Biochemist: The binder covers a surface of helices, strands and loops on 2-amino-4-hydroxy-6-hydroxymethyldihydropteridine pyrophosphokinase, an enzyme of folate synthesis.

The target is: MHRVFLSIGSNIGEKEKNCLQAIAILEQSGLIINKKSSIYITKPWGFKNQPDFANMAVEAFTDFDPRELLQLIKKIEKQMGRKSTIKYGPRIIDIDIIFYDNLIYESENLNIPHPLMHKRYFVLKPLVEIAPDFVHPVLGLTIKELFDNL

The starting minibinder is: DEEWVIDKLEEIYKYLRDFSDELEFGDIDDEEDLEEFKKFVSKLLKFFAKLYKSGKIDKDSPEFKAIVRKFRRLRRRMKKKDPGYKFSIDDYL

The predicted pose of the binder on its target:
Amino acid sequence: MHRVFLSIGSNIGEKEKNCLQAIAILEQSGLIINKKSSIYITKPWGFKNQPDFANMAVEAFTDFDPRELLQLIKKIEKQMGRKSTIKYGPRIIDIDIIFYDNLIYESENLNIPHPLMHKRYFVLKPLVEIAPDFVHPVLGLTIKELFDNL
Amino acid sequence: DEEWVIDKLEEIYKYLRDFSDELEFGDIDDEEDLEEFKKFVSKLLKFFAKLYKSGKIDKDSPEFKAIVRKFRRLRRRMKKKDPGYKFSIDDYL
Repeated sequence: MHRVFLSIGSNIGEKEKNCLQAIAILEQSGLIINKKSSIYITKPWGFKNQPDFANMAVEAFTDFDPRELLQLIKKIEKQMGRKSTIKYGPRIIDIDIIFYDNLIYESENLNIPHPLMHKRYFVLKPLVEIAPDFVHPVLGLTIKELFDNL
Repeated sequence: DEEWVIDKLEEIYKYLRDFSDELEFGDIDDEEDLEEFKKFVSKLLKFFAKLYKSGKIDKDSPEFKAIVRKFRRLRRRMKKKDPGYKFSIDDYL
């Protein structure tokens, strides 16, 4: 079993329901969901008719290796109705692998830890709720410390 | 300054990830969509090159390296759909 942290987001349709549905499908696919954060909704400030984002994080356990987990994620995103970004705009669901154990892996199609996670409020806020003391394997800082550095 | 740069790098990263997936899974439906797709990729590439030339990107950072790798992957997948596709991030770096 490998410990993974996923970031789950939606900015169209029933956003909260979409995030929870993604978790249900992950669980049905064999992931053991150990912790779920609250869902955080942020409204655009000052400008525009942009949809709000719903974001959350999960801690899960899996026997999938990183490439198998990525393939499963892509399948779930397509199953939930993900369409061409050019044609349809915002995404019904986004699932990102943030951490996979303490793995450091960099390739053209998969980067673990996620290369921008430490700079993004919408990733760190849910993560600090469920895993404040987890140490970023490259940066050597806890999630709490990364969040406080924003 | 730095905050807006990070926001733009994340936008570029997400678009490149999404576009690679759309090409791989065959979500581009017709030639008009493919041409619009190529136009938008060209805009992202030129914008990223502008940020690079302005000195606002740390070329040793994990985000810079990840974005360059995604541009290279996207180019290879684009060439499978259109063998004549010529744009490359390497021409701007």

How are swaps in the binder judged?

Structural biologist: Every structure and outcome here comes from a computer model, and none is measured. Each step is compared with the running best, initially the starting design.

Biochemist: Begin with E63L/K70T/R76M in helix 3. The starting design has no reliable placement, so their contacts are unknown.

Structural biologist: Computed binding goes down. The placement stays uncertain, leaving no contacts to explain why, and the swaps are dropped.

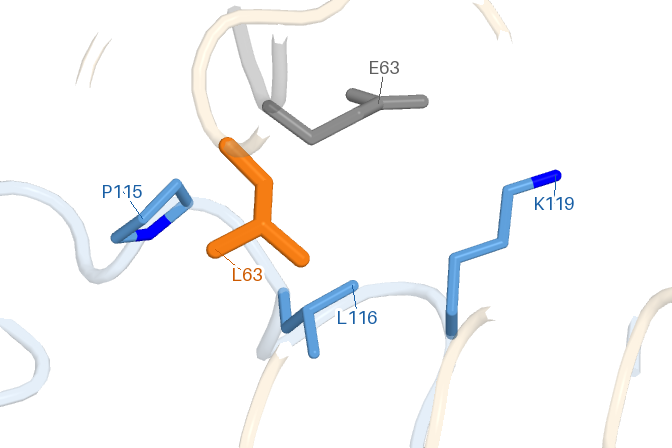
E63L near target P115, L116 and K119, with the old side chain gray, the new one orange and target residues blue. Each close-up shows one of several predicted models, with close polar atoms joined by dashes; only those that persist from model to model count as bonds in the text.

Biochemist: What about K14R/K70M/R73D, in helices 1 and 3, again without known contacts?

Structural biologist: The predicted effect is positive, and this becomes the running best. The binder now docks convincingly. Its R14 lies against target W45 and forms a salt bridge with D96, while M70 and D73 meet target E108, D73 despite their like charges. Arginine suits a site both aromatic and acidic, though the three swaps share the credit.

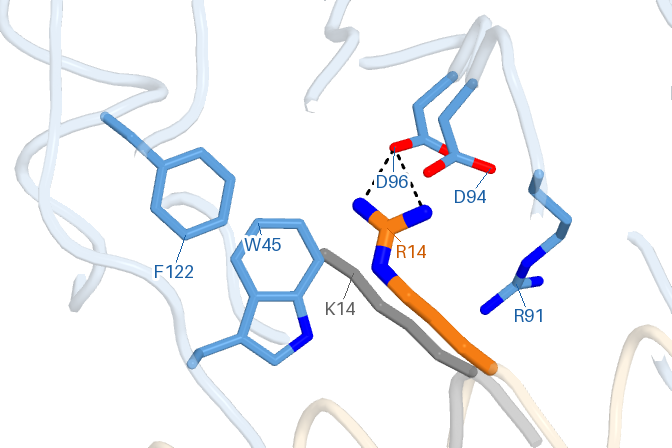
K14R among target W45, R91, D94, D96 and F122.

Biochemist: Next is K8Y/E22K/E63Q. Binder K8 grazes target F47, E22 contacts target S84 and T85, and E63 pairs with target K119.

Structural biologist: It scores far below the running best and loses its defined position. Giving up the K119 salt bridge may contribute, but no swap is isolated.

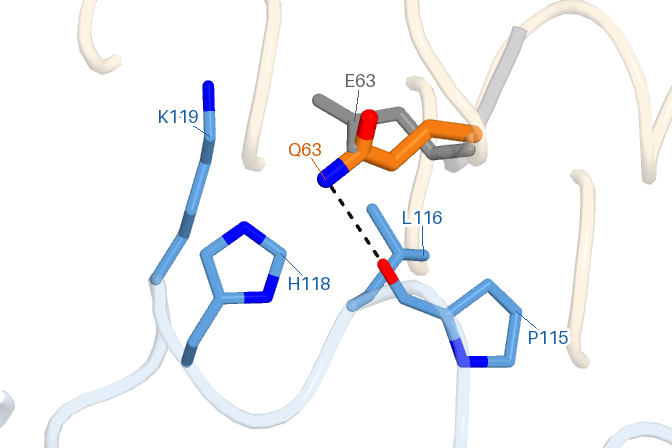
E63Q beside target P115, L116, H118 and K119.

Biochemist: And Y13L/R14V? Binder Y13 hydrogen-bonds to target N111 and rests on H114, P115 and L116, while R14 holds target W45 and D96.

Structural biologist: That is predicted to be severely damaging, with no dependable docking. These smaller hydrocarbon side chains can supply neither the hydrogen bond nor the salt bridge, which probably matters.

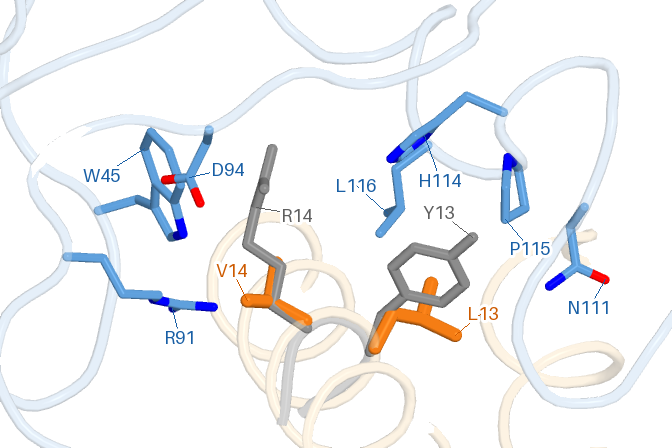
Y13L/R14V laid onto the earlier design's pose, near target W45, D94, N111 and H114.

Biochemist: Consider R17H/I28W. Binder R17 pairs with target D96 but sits near the positive K74 and R91. Binder I28, in a loop, has no lasting contact.

Structural biologist: Computed binding falls. H17 only brushes target K74 and N109, and W28 finds no partner. The salt bridge from binder D1 to target K119 also goes, so contacts seem to be lost without replacement.

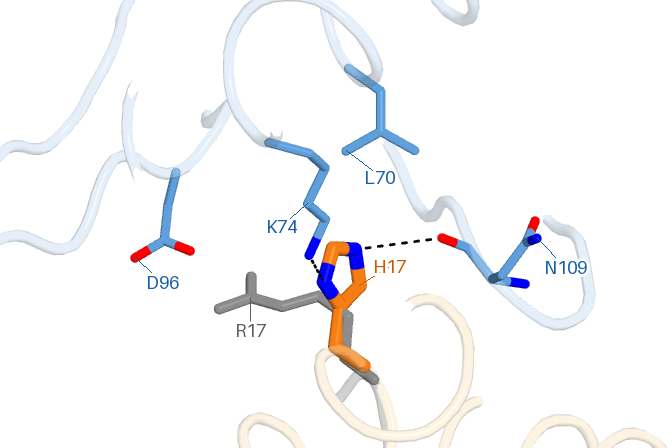
R17H near target L70, K74, D96 and N109.

Biochemist: How does D21T/E22L fare? Binder D21 pairs with target K74 and hydrogen-bonds to N109, and E22 touches target S84 and T85.

Structural biologist: It scores above the running best and replaces it. T21 keeps both partners without the charge, and L22 settles on target Y88. Covering that ring may help, though the pair is tested together.

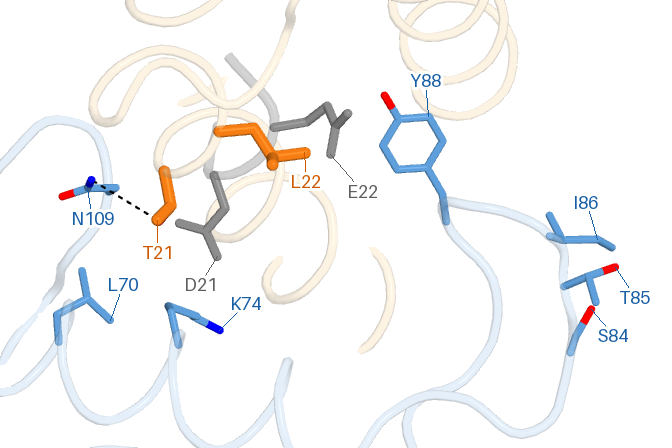
D21T/E22L with target K74, S84, T85, Y88 and N109.

Biochemist: Take A66N alone. This helix 3 alanine sits against target P115.

Structural biologist: The predicted effect is strongly negative, and the placement becomes uncertain. A larger, polar amide probably fits poorly against the proline ring.

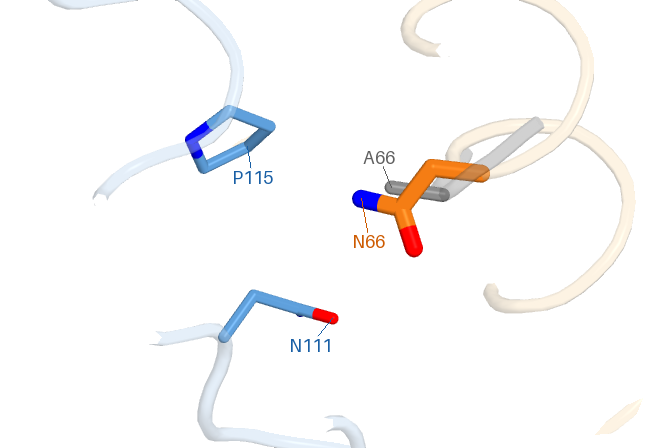
A66N beside target N111 and P115.

Biochemist: What of D7F/D18F/F25Y, along helix 1? Binder D7 pairs with target R120, D18 pairs with target K74 and R91, and F25 leans on target R67 and Q71.

Structural biologist: Computed binding drops sharply, and no clear docking survives. Removing acids that face positive residues is a plausible cause, although the added hydroxyl could contribute.

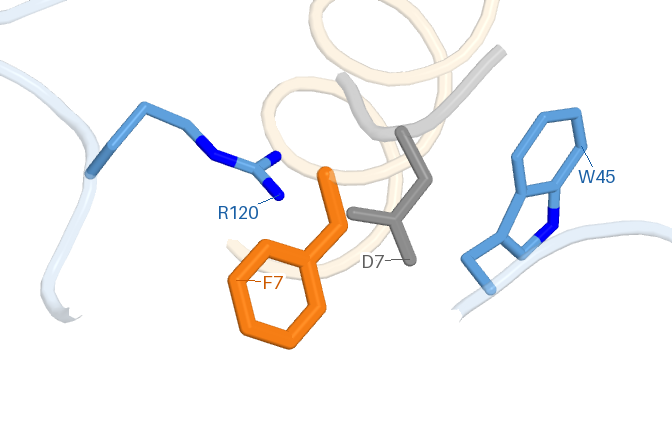
D7F near target W45 and R120.

Biochemist: Now F19V/S20N/L22V. Binder F19 and L22 touch target Y88, while S20 meets target N109 and the E108 backbone.

Structural biologist: They are predicted to be tolerated, with no real gain, so the running best stands. N20 keeps the backbone hydrogen bond, but both valines lose Y88. Those particular ring contacts appear dispensable here.

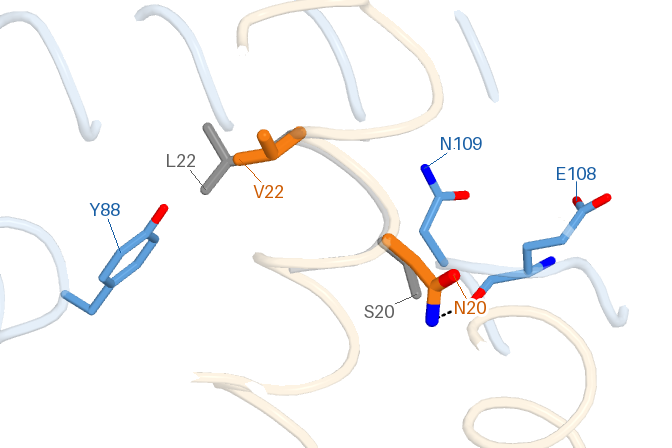
S20N/L22V with target Y88, E108 and N109.

Biochemist: Then E3W/D7R/E24T/F25Q? Binder E3 touches target W45, D7 pairs with target R120, E24 contacts target R67 and N109, and F25 lies on target R67 and Q71.

Structural biologist: The variant scores far below the running best and cannot be placed reliably. An arginine facing target R120 would turn attraction into repulsion, but any of the four could be responsible.

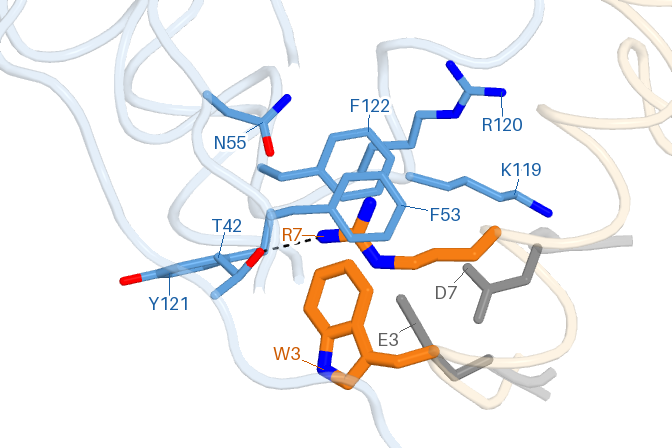
E3W/D7R near target F53, K119, R120 and F122.

Biochemist: What does E63F do alone? The glutamate rests on target L116 and forms a salt bridge with K119.

Structural biologist: Computed binding goes down steeply, and the docking is no longer trustworthy. Leucine, glutamine and phenylalanine here all appear in poorer designs, suggesting that the negative charge matters.

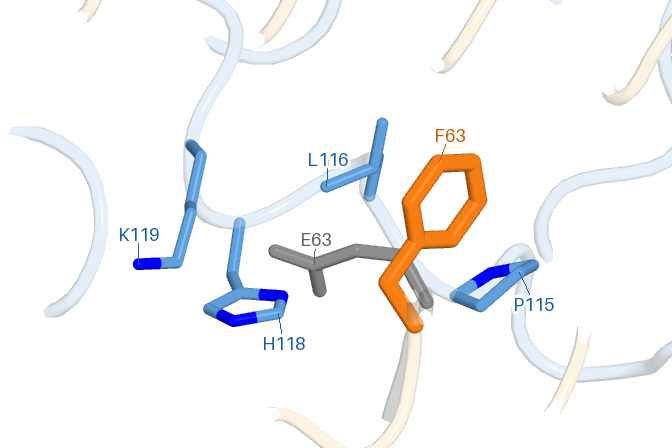
E63F beside target P115, L116, H118 and K119.

Biochemist: How about R17I? The arginine pairs with target D96, touches K74 and lies near R91.

Structural biologist: It is predicted to be advantageous and is carried forward. I17 only skims target L70, K74 and N109, while binder Y15 gains contact with target Y88. Relief of repulsion may outweigh the lost salt bridge. That cannot be the whole account, since histidine also sheds most of the charge, so shape or its companion I28W may matter.

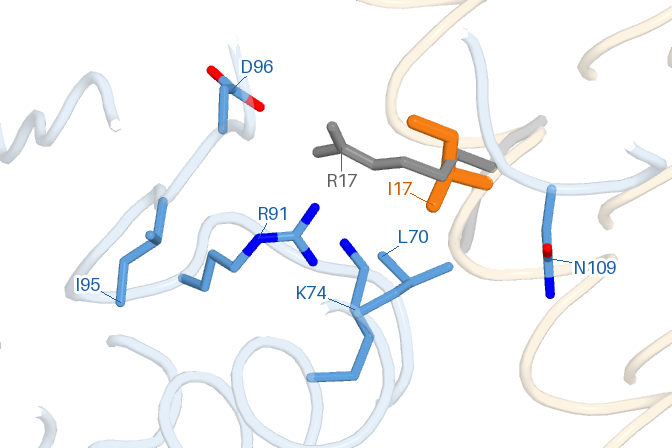
R17I among target L70, K74, R91, D96 and N109.

Biochemist: Try T21D/F25Q. Binder T21 rests on target K74, and F25 on target R67 and Q71.

Structural biologist: The predicted effect is heavily negative. Both replacements make only glancing contact, and binder S20 loses target E108 and N109. This end of helix 1 seems to need packing more than an acid near K74.

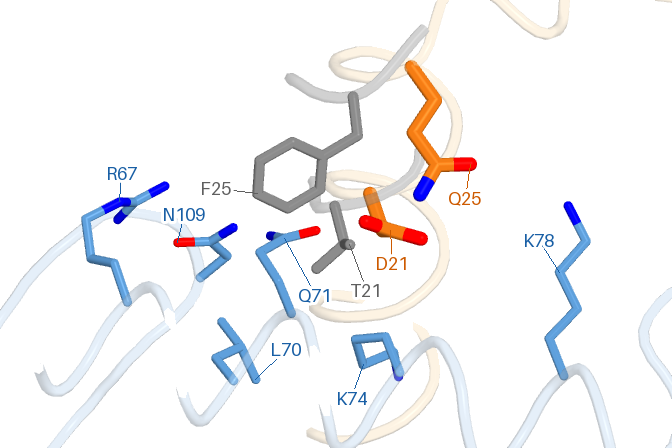
T21D/F25Q with target R67, Q71, K74 and N109.

Biochemist: And E11I? That helix 1 glutamate has no persistent partner.

Structural biologist: Computed binding is essentially unchanged. The isoleucine finds no partner either, which may be why, and the running best stays.

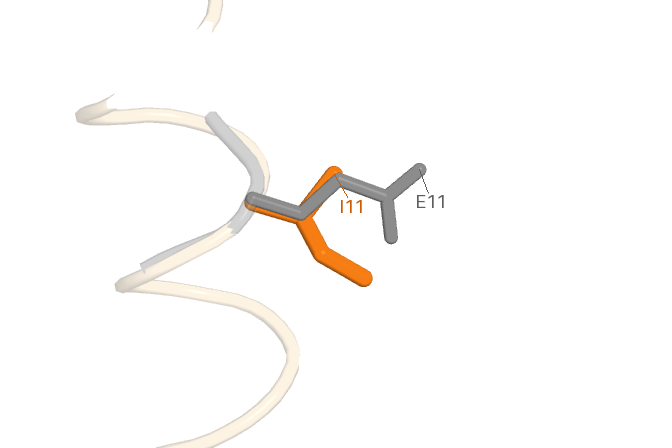
E11I, with no target residue close enough to draw.

Biochemist: Next comes E11I/E24Q/D27E/P62I. Binder E11 is unengaged, E24 contacts target R67 and N109, D27 pairs with target K78, and P62 touches target P115.

Structural biologist: Computed binding goes up, giving a new running best. I11 now lies on target W45 and F47, and I62 spans target P115 and L139. Q24 keeps the N109 hydrogen bond but loses R67, and E27 keeps K78. Added nonpolar contact is a likely reason, though E11I alone brings no gain.

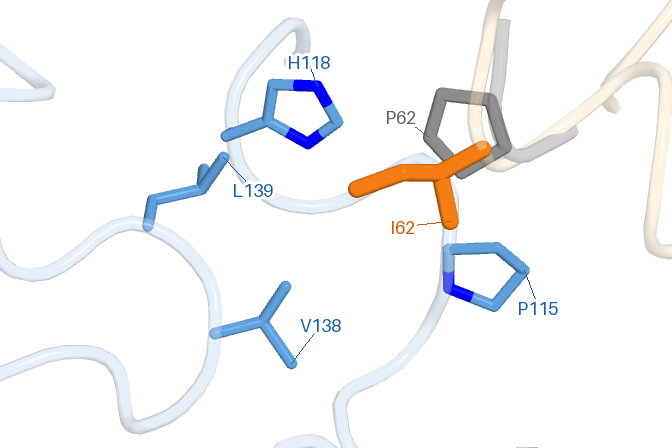
P62I near target P115, H118, V138 and L139.

Biochemist: What about I17E/L22E/E36F/F37I? Binder I17 touches target N109 and L22 touches target Y88. In helix 2, E36 pairs with target K87 and F37 grazes target Y88.

Structural biologist: It scores level with the running best and is not kept. E17 pairs with target K74 but approaches the acidic D96. E22 hydrogen-bonds to target Y88, F36 trades K87 for that ring, and I37 still grazes it. Gains and losses may cancel.

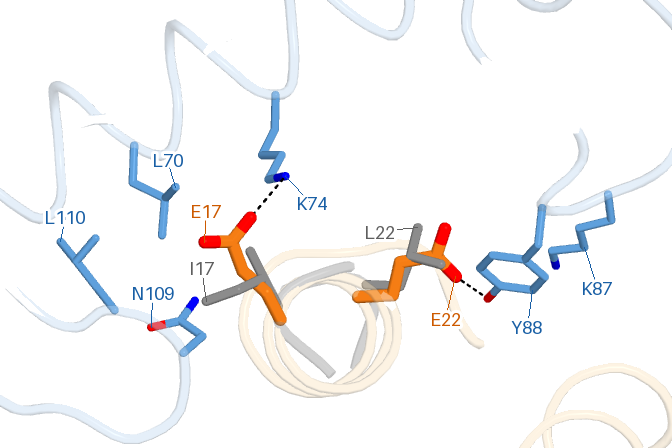
I17E/L22E with target K74, K87, Y88 and N109.

Biochemist: Consider I6V/F19M/I62K. Binder I6 lies against target K119 and R120, F19 against target Y88, and I62 against target P115 and L139.

Structural biologist: That is predicted to be very damaging. V6 and M19 keep their partners, but K62 scarcely reaches target P115 and V138, and binder D7 and E10 lose target W45. A charge on the nonpolar patch is the likeliest culprit, though it is not isolated.

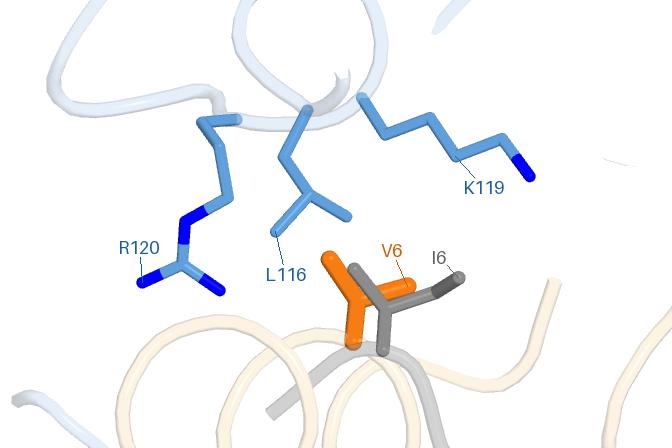
I6V beside target L116, K119 and R120.

Biochemist: And Y13N/T21N/M70L? Binder Y13 contacts target N111 and H114 through L116, T21 contacts target K74 and N109, and M70 skims target E108, N109 and N111.

Structural biologist: Computed binding falls a long way. N13 retains only target L116, N21 only target N109, and L70 remains marginal. The bridge from binder D7 to target R120 also goes. Losing the tyrosine's broad contact may matter most, as in the earlier design with Y13L.

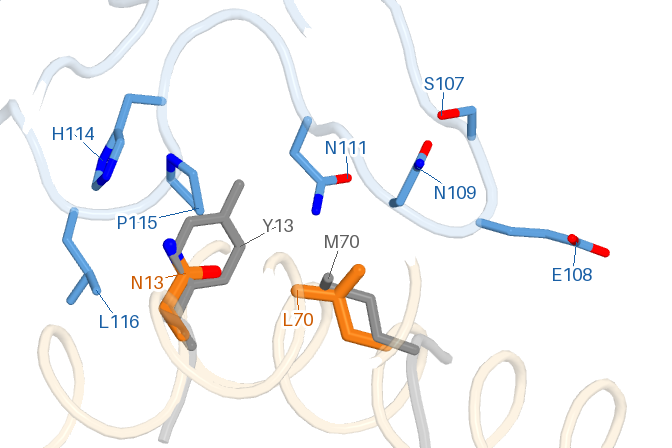
Y13N/M70L with target E108, N111, H114, P115 and L116.

Biochemist: Which design comes out best overall?

Structural biologist: The one combining K14R/K70M/R73D, D21T/E22L, R17I and E11I/E24Q/D27E/P62I. It scores far above the start and has a confidently predicted interface.

Its sequence is: DEEWVIDKLEIIYRYLIDFSTLLQFGEIDDEEDLEEFKKFVSKLLKFFAKLYKSGKIDKDSIEFKAIVRMFRDLRRRMKKKDPGYKFSIDDYL

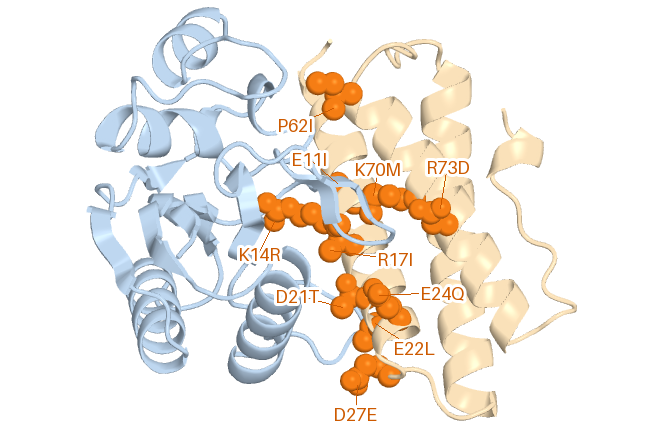
The whole final complex, with the target pale blue, the binder pale orange and side chains that differ from the start as orange spheres.

Biochemist: So what does this target want from a binder?

Structural biologist: The predictions favor an interface carried by helices 1 and 3. Single swaps give the clearest evidence: an acid at binder position 63 for target K119, a small side chain at 66 against target P115, and isoleucine over arginine at 17.

Grouped swaps and modelled contacts support the rest. The binder's tyrosine at 13 covers target N111 and H114 through L116, and its arginine at 14 meets target W45, D94 and D96. Acids at 7 and 18 answer target R120, K74 and R91. Binder threonine at 21, phenylalanine at 25 and isoleucine at 62 supply packing, while positions 19 and 22, by target Y88, look more forgiving.

The predictions argue against removing the acids at 7, 18 and 63, shrinking 13 or 14, crowding position 66, or putting a charge beside target P115 and L139 at position 62.